The target is an AMP-binding enzyme from Nonomuraea angiospora.

Target sequence: MKDVVRRAGENVSCQEVEAVLRDQPGVLDAAVIPRPDPIRGEEVWAFLQVEEVPTQPHLVRERAEAVLRGAREALARHKLPRYVSLVDRFERTPTERIVKRRLAERGEQVPTYDFGERR

Starting minibinder: QRFLTIREEMAEGQRRYPGDPELQRLYREEQEAREEYRRFYAQNEDADEEEFYPYYVRKFLAYQAYMRALRELRERERRRQ

A model of the two together, with the target as the first chain:
């Protein structure tokens, strides 16, 4: 997966967003991939590794909101994730890099919150 | 947010509107696109982004078409009430 999200004609660095998200309380690791969007071209989709993944939708929302509240202090609004998925672990290469090419499919099956336009 | 996952929300659409022909057609198309994406992965572990990204886009657009139809059905039902 490429390391750039092209959102509404602007390039958003996945590494920049990941670094900010990794610094948030309760986030053990983070990965960002582009998600196709009919209006913006692509949107920012973040996967957050947390110690215990909530099993109720409102807790997923609350966790995502808390993380973005912190991330707003370090990221311009257009760089904030629209979609936040929560995972208990990432698939990794032998060199410990997160395997991003499988995240899109996995993201359909893990708790995910869509902020919509309200980021 | 009423659903934990994307797959759960799509499944609810199947349970709530099992007789809607367009929703059922879009569901089948989404399943086919998703399976094709999965199959591409299984056969092409070393593919670069240019090779797999079209499959990713197709899968996601099929999902969006399903969700748009589902949203329209929900909206229509809500207005009746």
């Amino acid at each position: 997966m490429k390391d750039v999200v092209r959102r509404a004609g602007e390039n958003v660095s996945c590494q920049e967003v990941e670094a900010v998200l990794r610094d948030q309380p309760g986030v053990l690791d983070a990965a960002v991939i582009p998600r196709p969007d009919p209006i913006r071209g692509e949107e920012v989709w973040a996967f957050l590794q947390v110690e215990e993944v909530p099993t109720q939708p409102h807790l997923v929302r609350e966790r995502a909101e808390a993380v973005l509240r912190g991330a707003r202090e370090a990221l311009a609004r257009h760089k904030l994730p629209r979609y936040v998925s929560l995972v208990d672990r990432f698939e990794r290469t032998p060199t410990e890099r997160i395997v991003k090419r499988r995240l899109a499919e996995r993201g359909e099956q893990v708790p995910t919150y869509d902020f919509g336009e309200r980021r | 947010q009423r659903f934990l996952t994307i797959r759960e929300e799509m499944a609810e659409g199947q349970r709530r509107y099992p007789g809607d022909p367009e929703l059922q057609r879009l569901y089948r198309e989404e399943q086919e696109a998703r399976e094709e994406y999965r199959r591409f992965y299984a056969q092409n572990e070393d593919a670069d982004e240019e090779e797999f990204y079209p499959y990713y886009v197709r899968k996601f657009l099929a999902y969006q078409a399903y969700m748009r139809a589902l949203r329209e059905l929900r909206e229509r039902e809500r207005r009746r009430q």

All structures and binding outcomes here are computed rather than measured.

Is any binding penalty predicted from the binder mutations Glu49Asn and Phe60Leu?

Result: Yes, a penalty, so the starting design remains the incumbent, the best so far. In its helix 3, Glu49 hydrogen-bonds to the backbone of target Lys2, and Phe60 rests on target Arg35 and Pro36. The mutant cannot be placed reliably on the target, and neither mutation can be blamed alone.

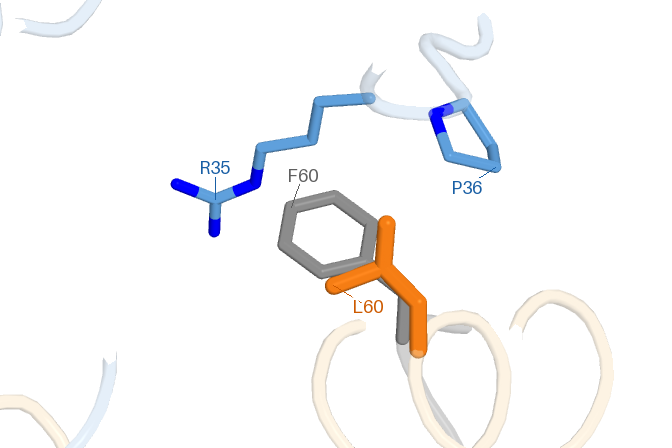
Phe60Leu, with the old side chain in gray, the new one in orange, and target Arg35 and Pro36 in blue. Each close-up shows one of several predicted models, with close polar atoms joined by dashes; some don't hold up in repeat predictions, and the text doesn't count them.

Is the Phe3Leu and Glu49Asp mutant a better predicted binder than the incumbent?

Result: No, they are on par, and neither mutation is kept. Phe3, in the binder's opening loop, only grazes target Pro57, while aspartate shortens position 49 without changing its charge. The mutant's pose is uncertain, so contacts cannot explain the tie.

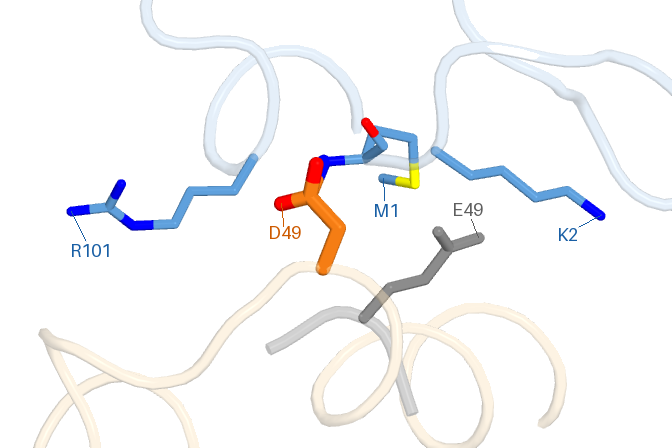
Glu49Asp with target Met1, Lys2 and Arg101.

Does Glu45Asp leave the target bound more firmly in the prediction?

Result: No, about as firmly, so Glu45 stays. This loop residue hardly reaches target Arg101. Aspartate adds a salt bridge and a backbone hydrogen bond to it, but exposed polar contacts compete with water and may yield little.

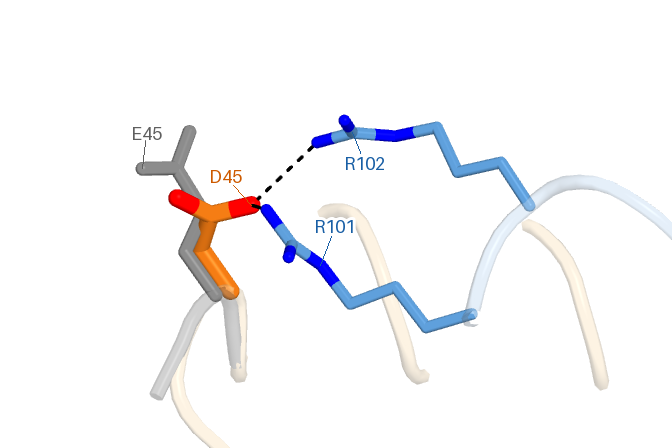
Glu45Asp with target Arg101 and Arg102.

Any computed binding penalty from Thr5Ser?

Result: Yes, and Thr5 stays. It lies in the opening loop against target Gln109 and Val110. Serine lacks threonine's methyl group and may pack less well, though there is no dependable pose to confirm this.

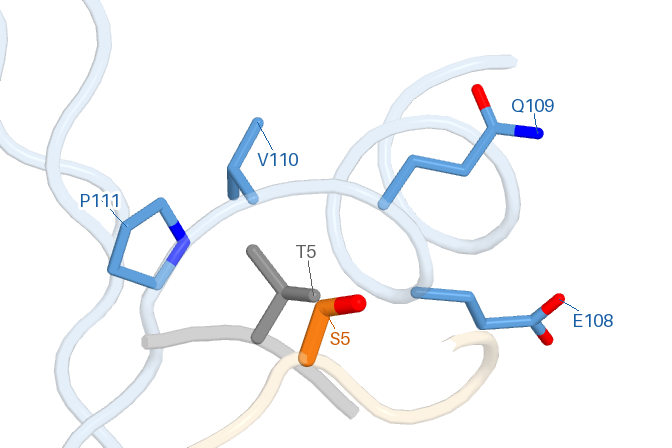
Thr5Ser with target Gln109, Val110 and Pro111.

Is the version with Leu4Trp and Gln64Met expected to bind better than the incumbent?

Result: No, they are level, and both mutations are dropped. In the opening loop, Leu4 touches target Thr55, Gln56, Pro57 and Pro111. Tryptophan retains only Pro57 of these, along with a backbone hydrogen bond to target Thr112. In helix 3, Met64 meets target Pro38 as glutamine does.

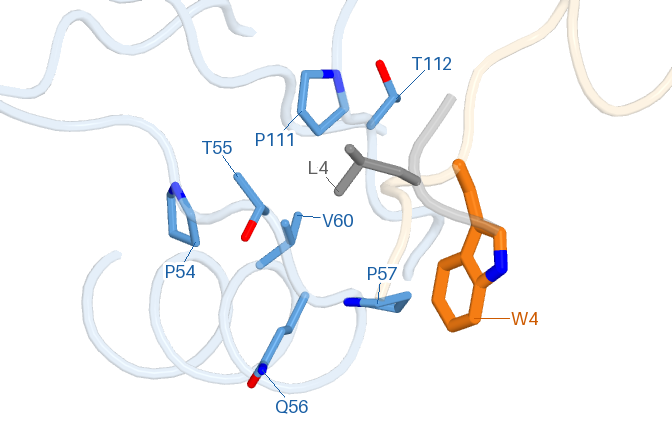
Leu4Trp with target Thr55, Gln56, Pro57, Pro111 and Thr112.

Do Thr5Phe and Ile6Pro give a firmer modelled hold on the target?

Result: No, much the same hold, and the incumbent stands. Position 5 trades target Gln109 for Pro111 while staying against Val110. At the start of helix 1, proline touches target Glu108 as isoleucine does. Gains and losses along the opening loop may cancel.

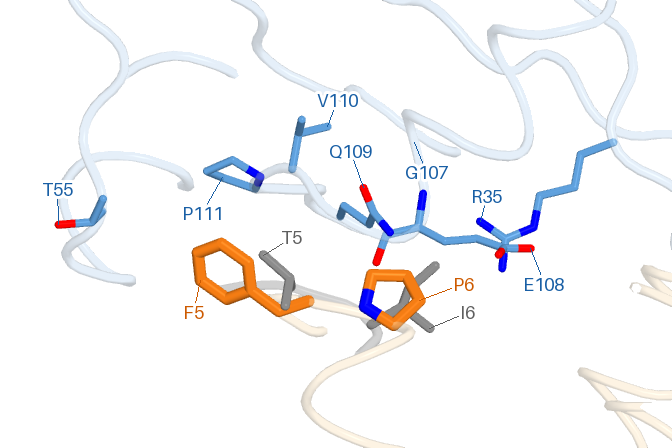
Thr5Phe and Ile6Pro with target Glu108, Gln109, Val110 and Pro111.

Does Tyr41Asn carry a predicted binding penalty?

Result: None; it is a bonus, and this mutant becomes the incumbent. In helix 2, Tyr41 leans on target Arg101 and Arg102. Asparagine keeps the Arg101 contact and hydrogen-bonds to target Glu105, which gains packing from binder Tyr37 but loses its salt bridge with binder Arg38. A small neutral amide seems to suit this patch of mixed charges.

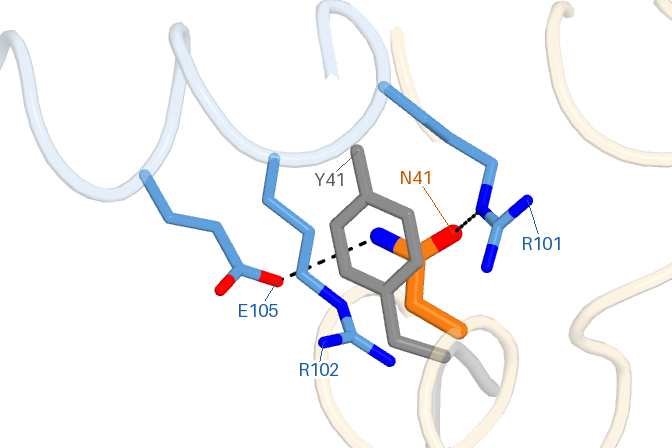
Tyr41Asn with target Arg101, Arg102 and Glu105.

Does Glu49Ala make a better predicted binder than the new incumbent?

Result: No, a comparable one, so Glu49 remains. Alanine nearly loses touch with target Lys2, but binder Tyr53 picks up that contact, perhaps compensating.

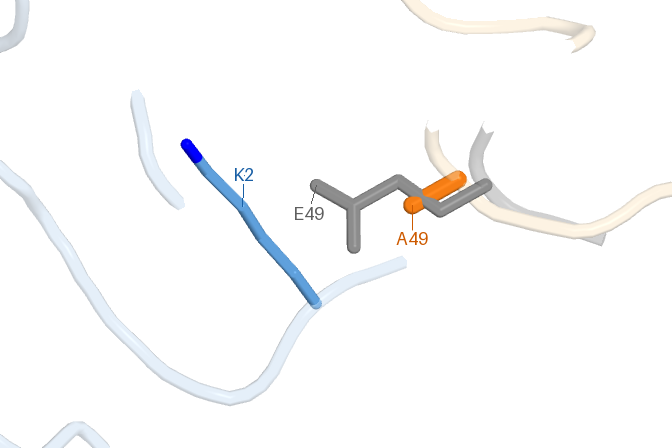
Glu49Ala with target Lys2.

Is the target expected to be held more firmly with Ile6Met and Gln64Asp?

Result: Yes, far more firmly, and both are carried forward. The longer, flexible Met6 reaches target Trp45 while preserving the packing and backbone hydrogen bond with target Glu108. Asp64 gives up a hydrogen bond to the backbone of target Pro36 and forms a salt bridge with target Arg35, despite the like charge of nearby target Asp37. Either mutation, or both, could account for the gain.

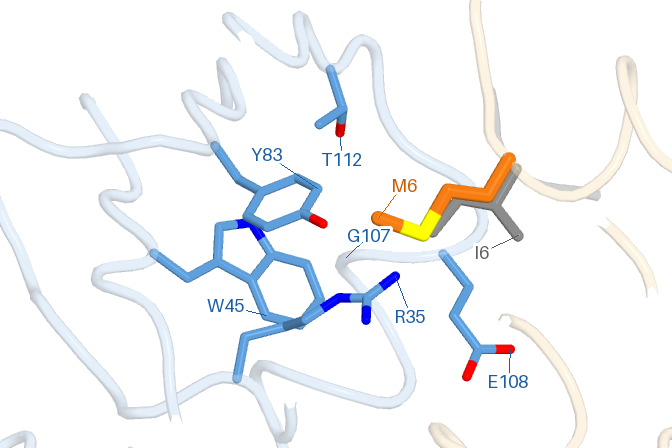
Ile6Met with target Arg35, Trp45 and Glu108.

Any modelled binding cost from Arg2Ser and Asn41Glu?

Result: Yes, a cost, so neither is kept. Loop position 2 only brushes target Pro57 either way. Asn41 hydrogen-bonds to both target Arg101 and Glu105, whereas glutamate forms a salt bridge with the first and brings a like charge near the second. That repulsion is a plausible cause, though the pair does not isolate it.

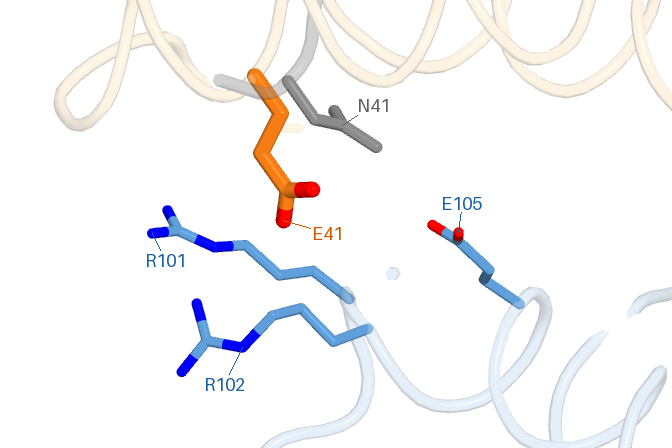
Asn41Glu with target Arg101, Arg102 and Glu105.

Is the Leu4Phe and Phe60His mutant computed to be the better binder?

Result: No, the poorer one, and the incumbent stands. Phe4 loses leucine's contacts with target Thr55, Gln56 and Pro111. His60 still meets target Arg35, Pro36 and Trp45 but loses Ala104. Since Trp4 sheds the same contacts in a mutant that ties, suspicion falls on the smaller, more polar ring at 60, without proof.

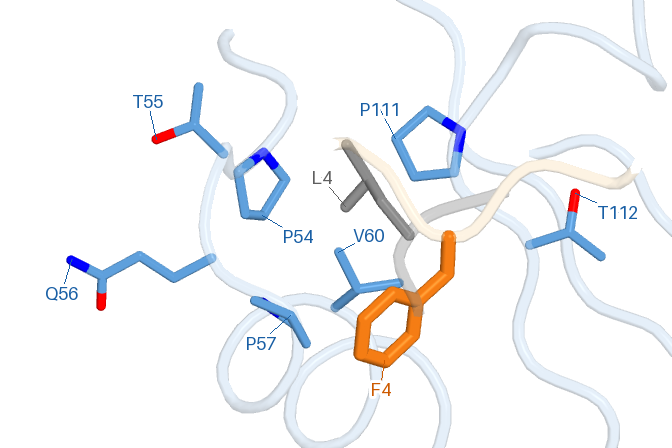
Leu4Phe with target Thr55, Gln56, Pro57 and Pro111.

Does Leu4Ile tighten the predicted grip on the target?

Result: No, it is about as tight, and Leu4 stays. Isoleucine, branched nearer the backbone, only skims target Pro57, Pro111 and Thr112. Leucine's closer packing and backbone hydrogen bond therefore appear dispensable.

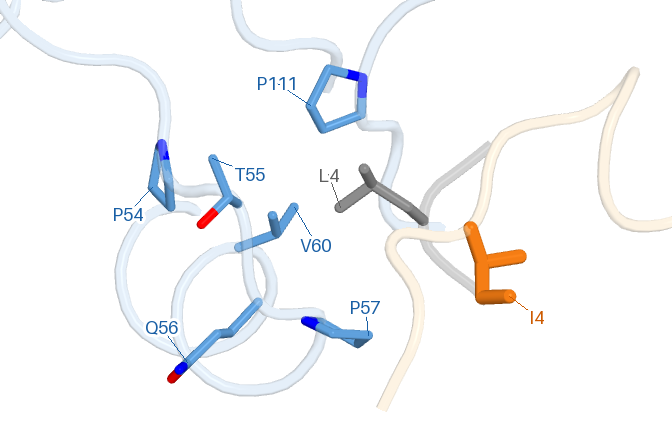
Leu4Ile with target Thr55, Gln56, Pro57 and Pro111.

Is a binding penalty expected from Val57Ala?

Result: None; it brings a gain and joins the incumbent. Both side chains sit in helix 3 against target Pro36. Farther away, binder Phe3 gains a backbone hydrogen bond with target Thr55 and contacts with target Val110 and Pro111, as binder Leu4 leaves Thr55 and Gln56. The smaller residue may let the binder settle differently, but the local contact does not explain the gain.

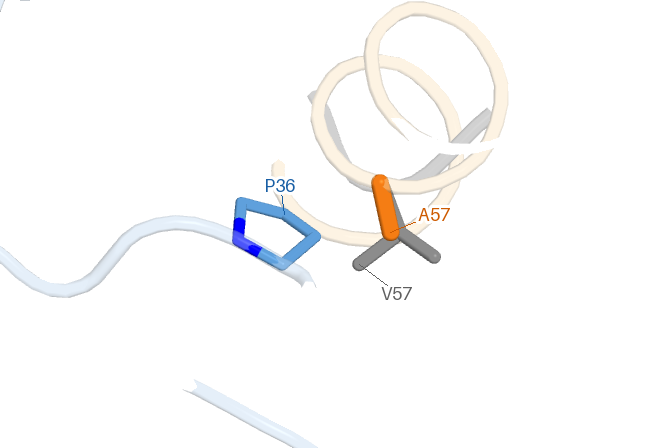
Val57Ala with target Pro36.

Is the Phe52Tyr version predicted to outdo the incumbent as a binder?

Result: No, it is poorer, so Phe52 stays. This helix 3 ring lies against target Met1 and Arg101, and tyrosine loses Met1. The added hydroxyl may shift the ring away from that nonpolar partner.

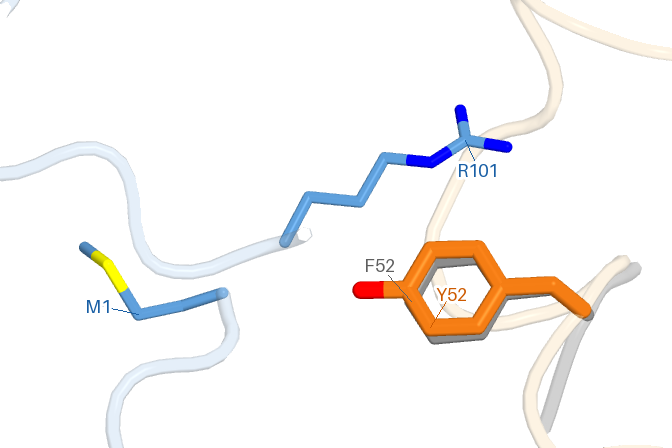
Phe52Tyr with target Met1 and Arg101.

Does Glu45Pro leave the target more firmly bound in the model?

Result: No, just as firmly, and it is not kept. In the incumbent, this loop position hydrogen-bonds to target Arg101 through its backbone. Proline preserves that bond, which suggests the side chain matters little.

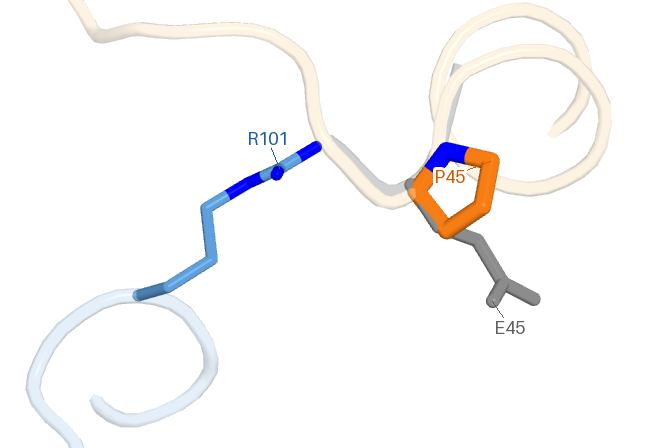
Glu45Pro with target Arg101.

Any predicted binding penalty from Glu49Leu?

Result: Yes, a penalty, and Glu49 stays. Leucine still touches target Met1 but loses the packing and hydrogen bond with target Lys2, and binder Glu45 loses its backbone bond to target Arg101. Because alanine is tolerated in an earlier incumbent, awkward nonpolar bulk seems a likelier cause than the missing charge alone.

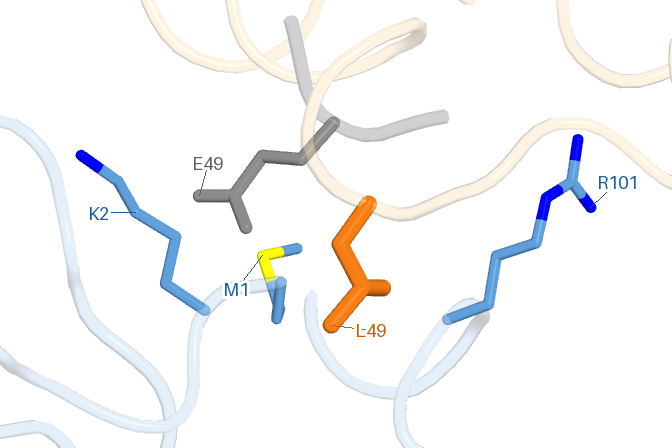
Glu49Leu with target Met1, Lys2 and Arg101.

Which design comes out best overall?

It carries Ile6Met, Tyr41Asn, Val57Ala and Gln64Asp, has a confidently modelled interface, and is predicted to bind far better than the starting design.

Final sequence: QRFLTMREEMAEGQRRYPGDPELQRLYREEQEAREEYRRFNAQNEDADEEEFYPYYARKFLAYDAYMRALRELRERERRRQ

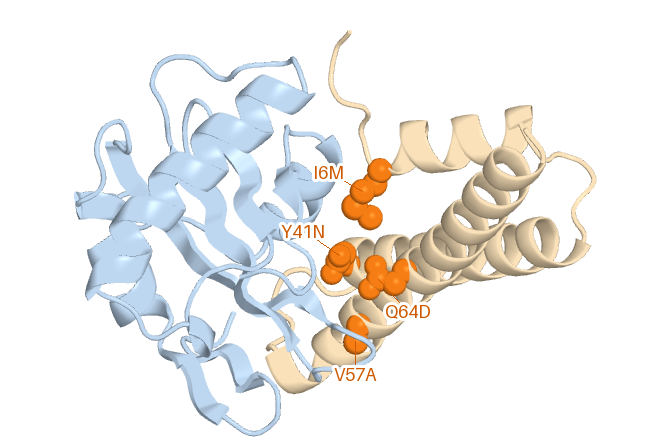
The whole final complex, with the target pale blue, the binder pale orange, and side chains that differ from the start as orange spheres.

What does this target want from a binder?

The predictions favor an aromatic face on helix 3: Phe52 against target Met1 and Arg101, Tyr53 bonding to target Glu42, and Tyr56 and Phe60 over target Pro36 and Ala104. Beside these rings, they prefer a small alanine to valine at 57. They also favor a neutral amide at 41, near target Arg101 and Glu105. The largest gain comes from flexible Met6, against target Glu108, together with acidic Asp64, paired with target Arg35, although the methionine's contact with target Trp45 is absent from the final model. Binder Arg34 and Lys59 add salt bridges to target Glu108.

The predictions disfavor serine at binder position 5, leucine at 49 and tyrosine at 52. Glutamate at 41 and leucine or histidine at 60 also look worth avoiding, though each is tested only alongside another mutation. Positions 4 and 45 appear tolerant, but no mutant tried there improves predicted binding.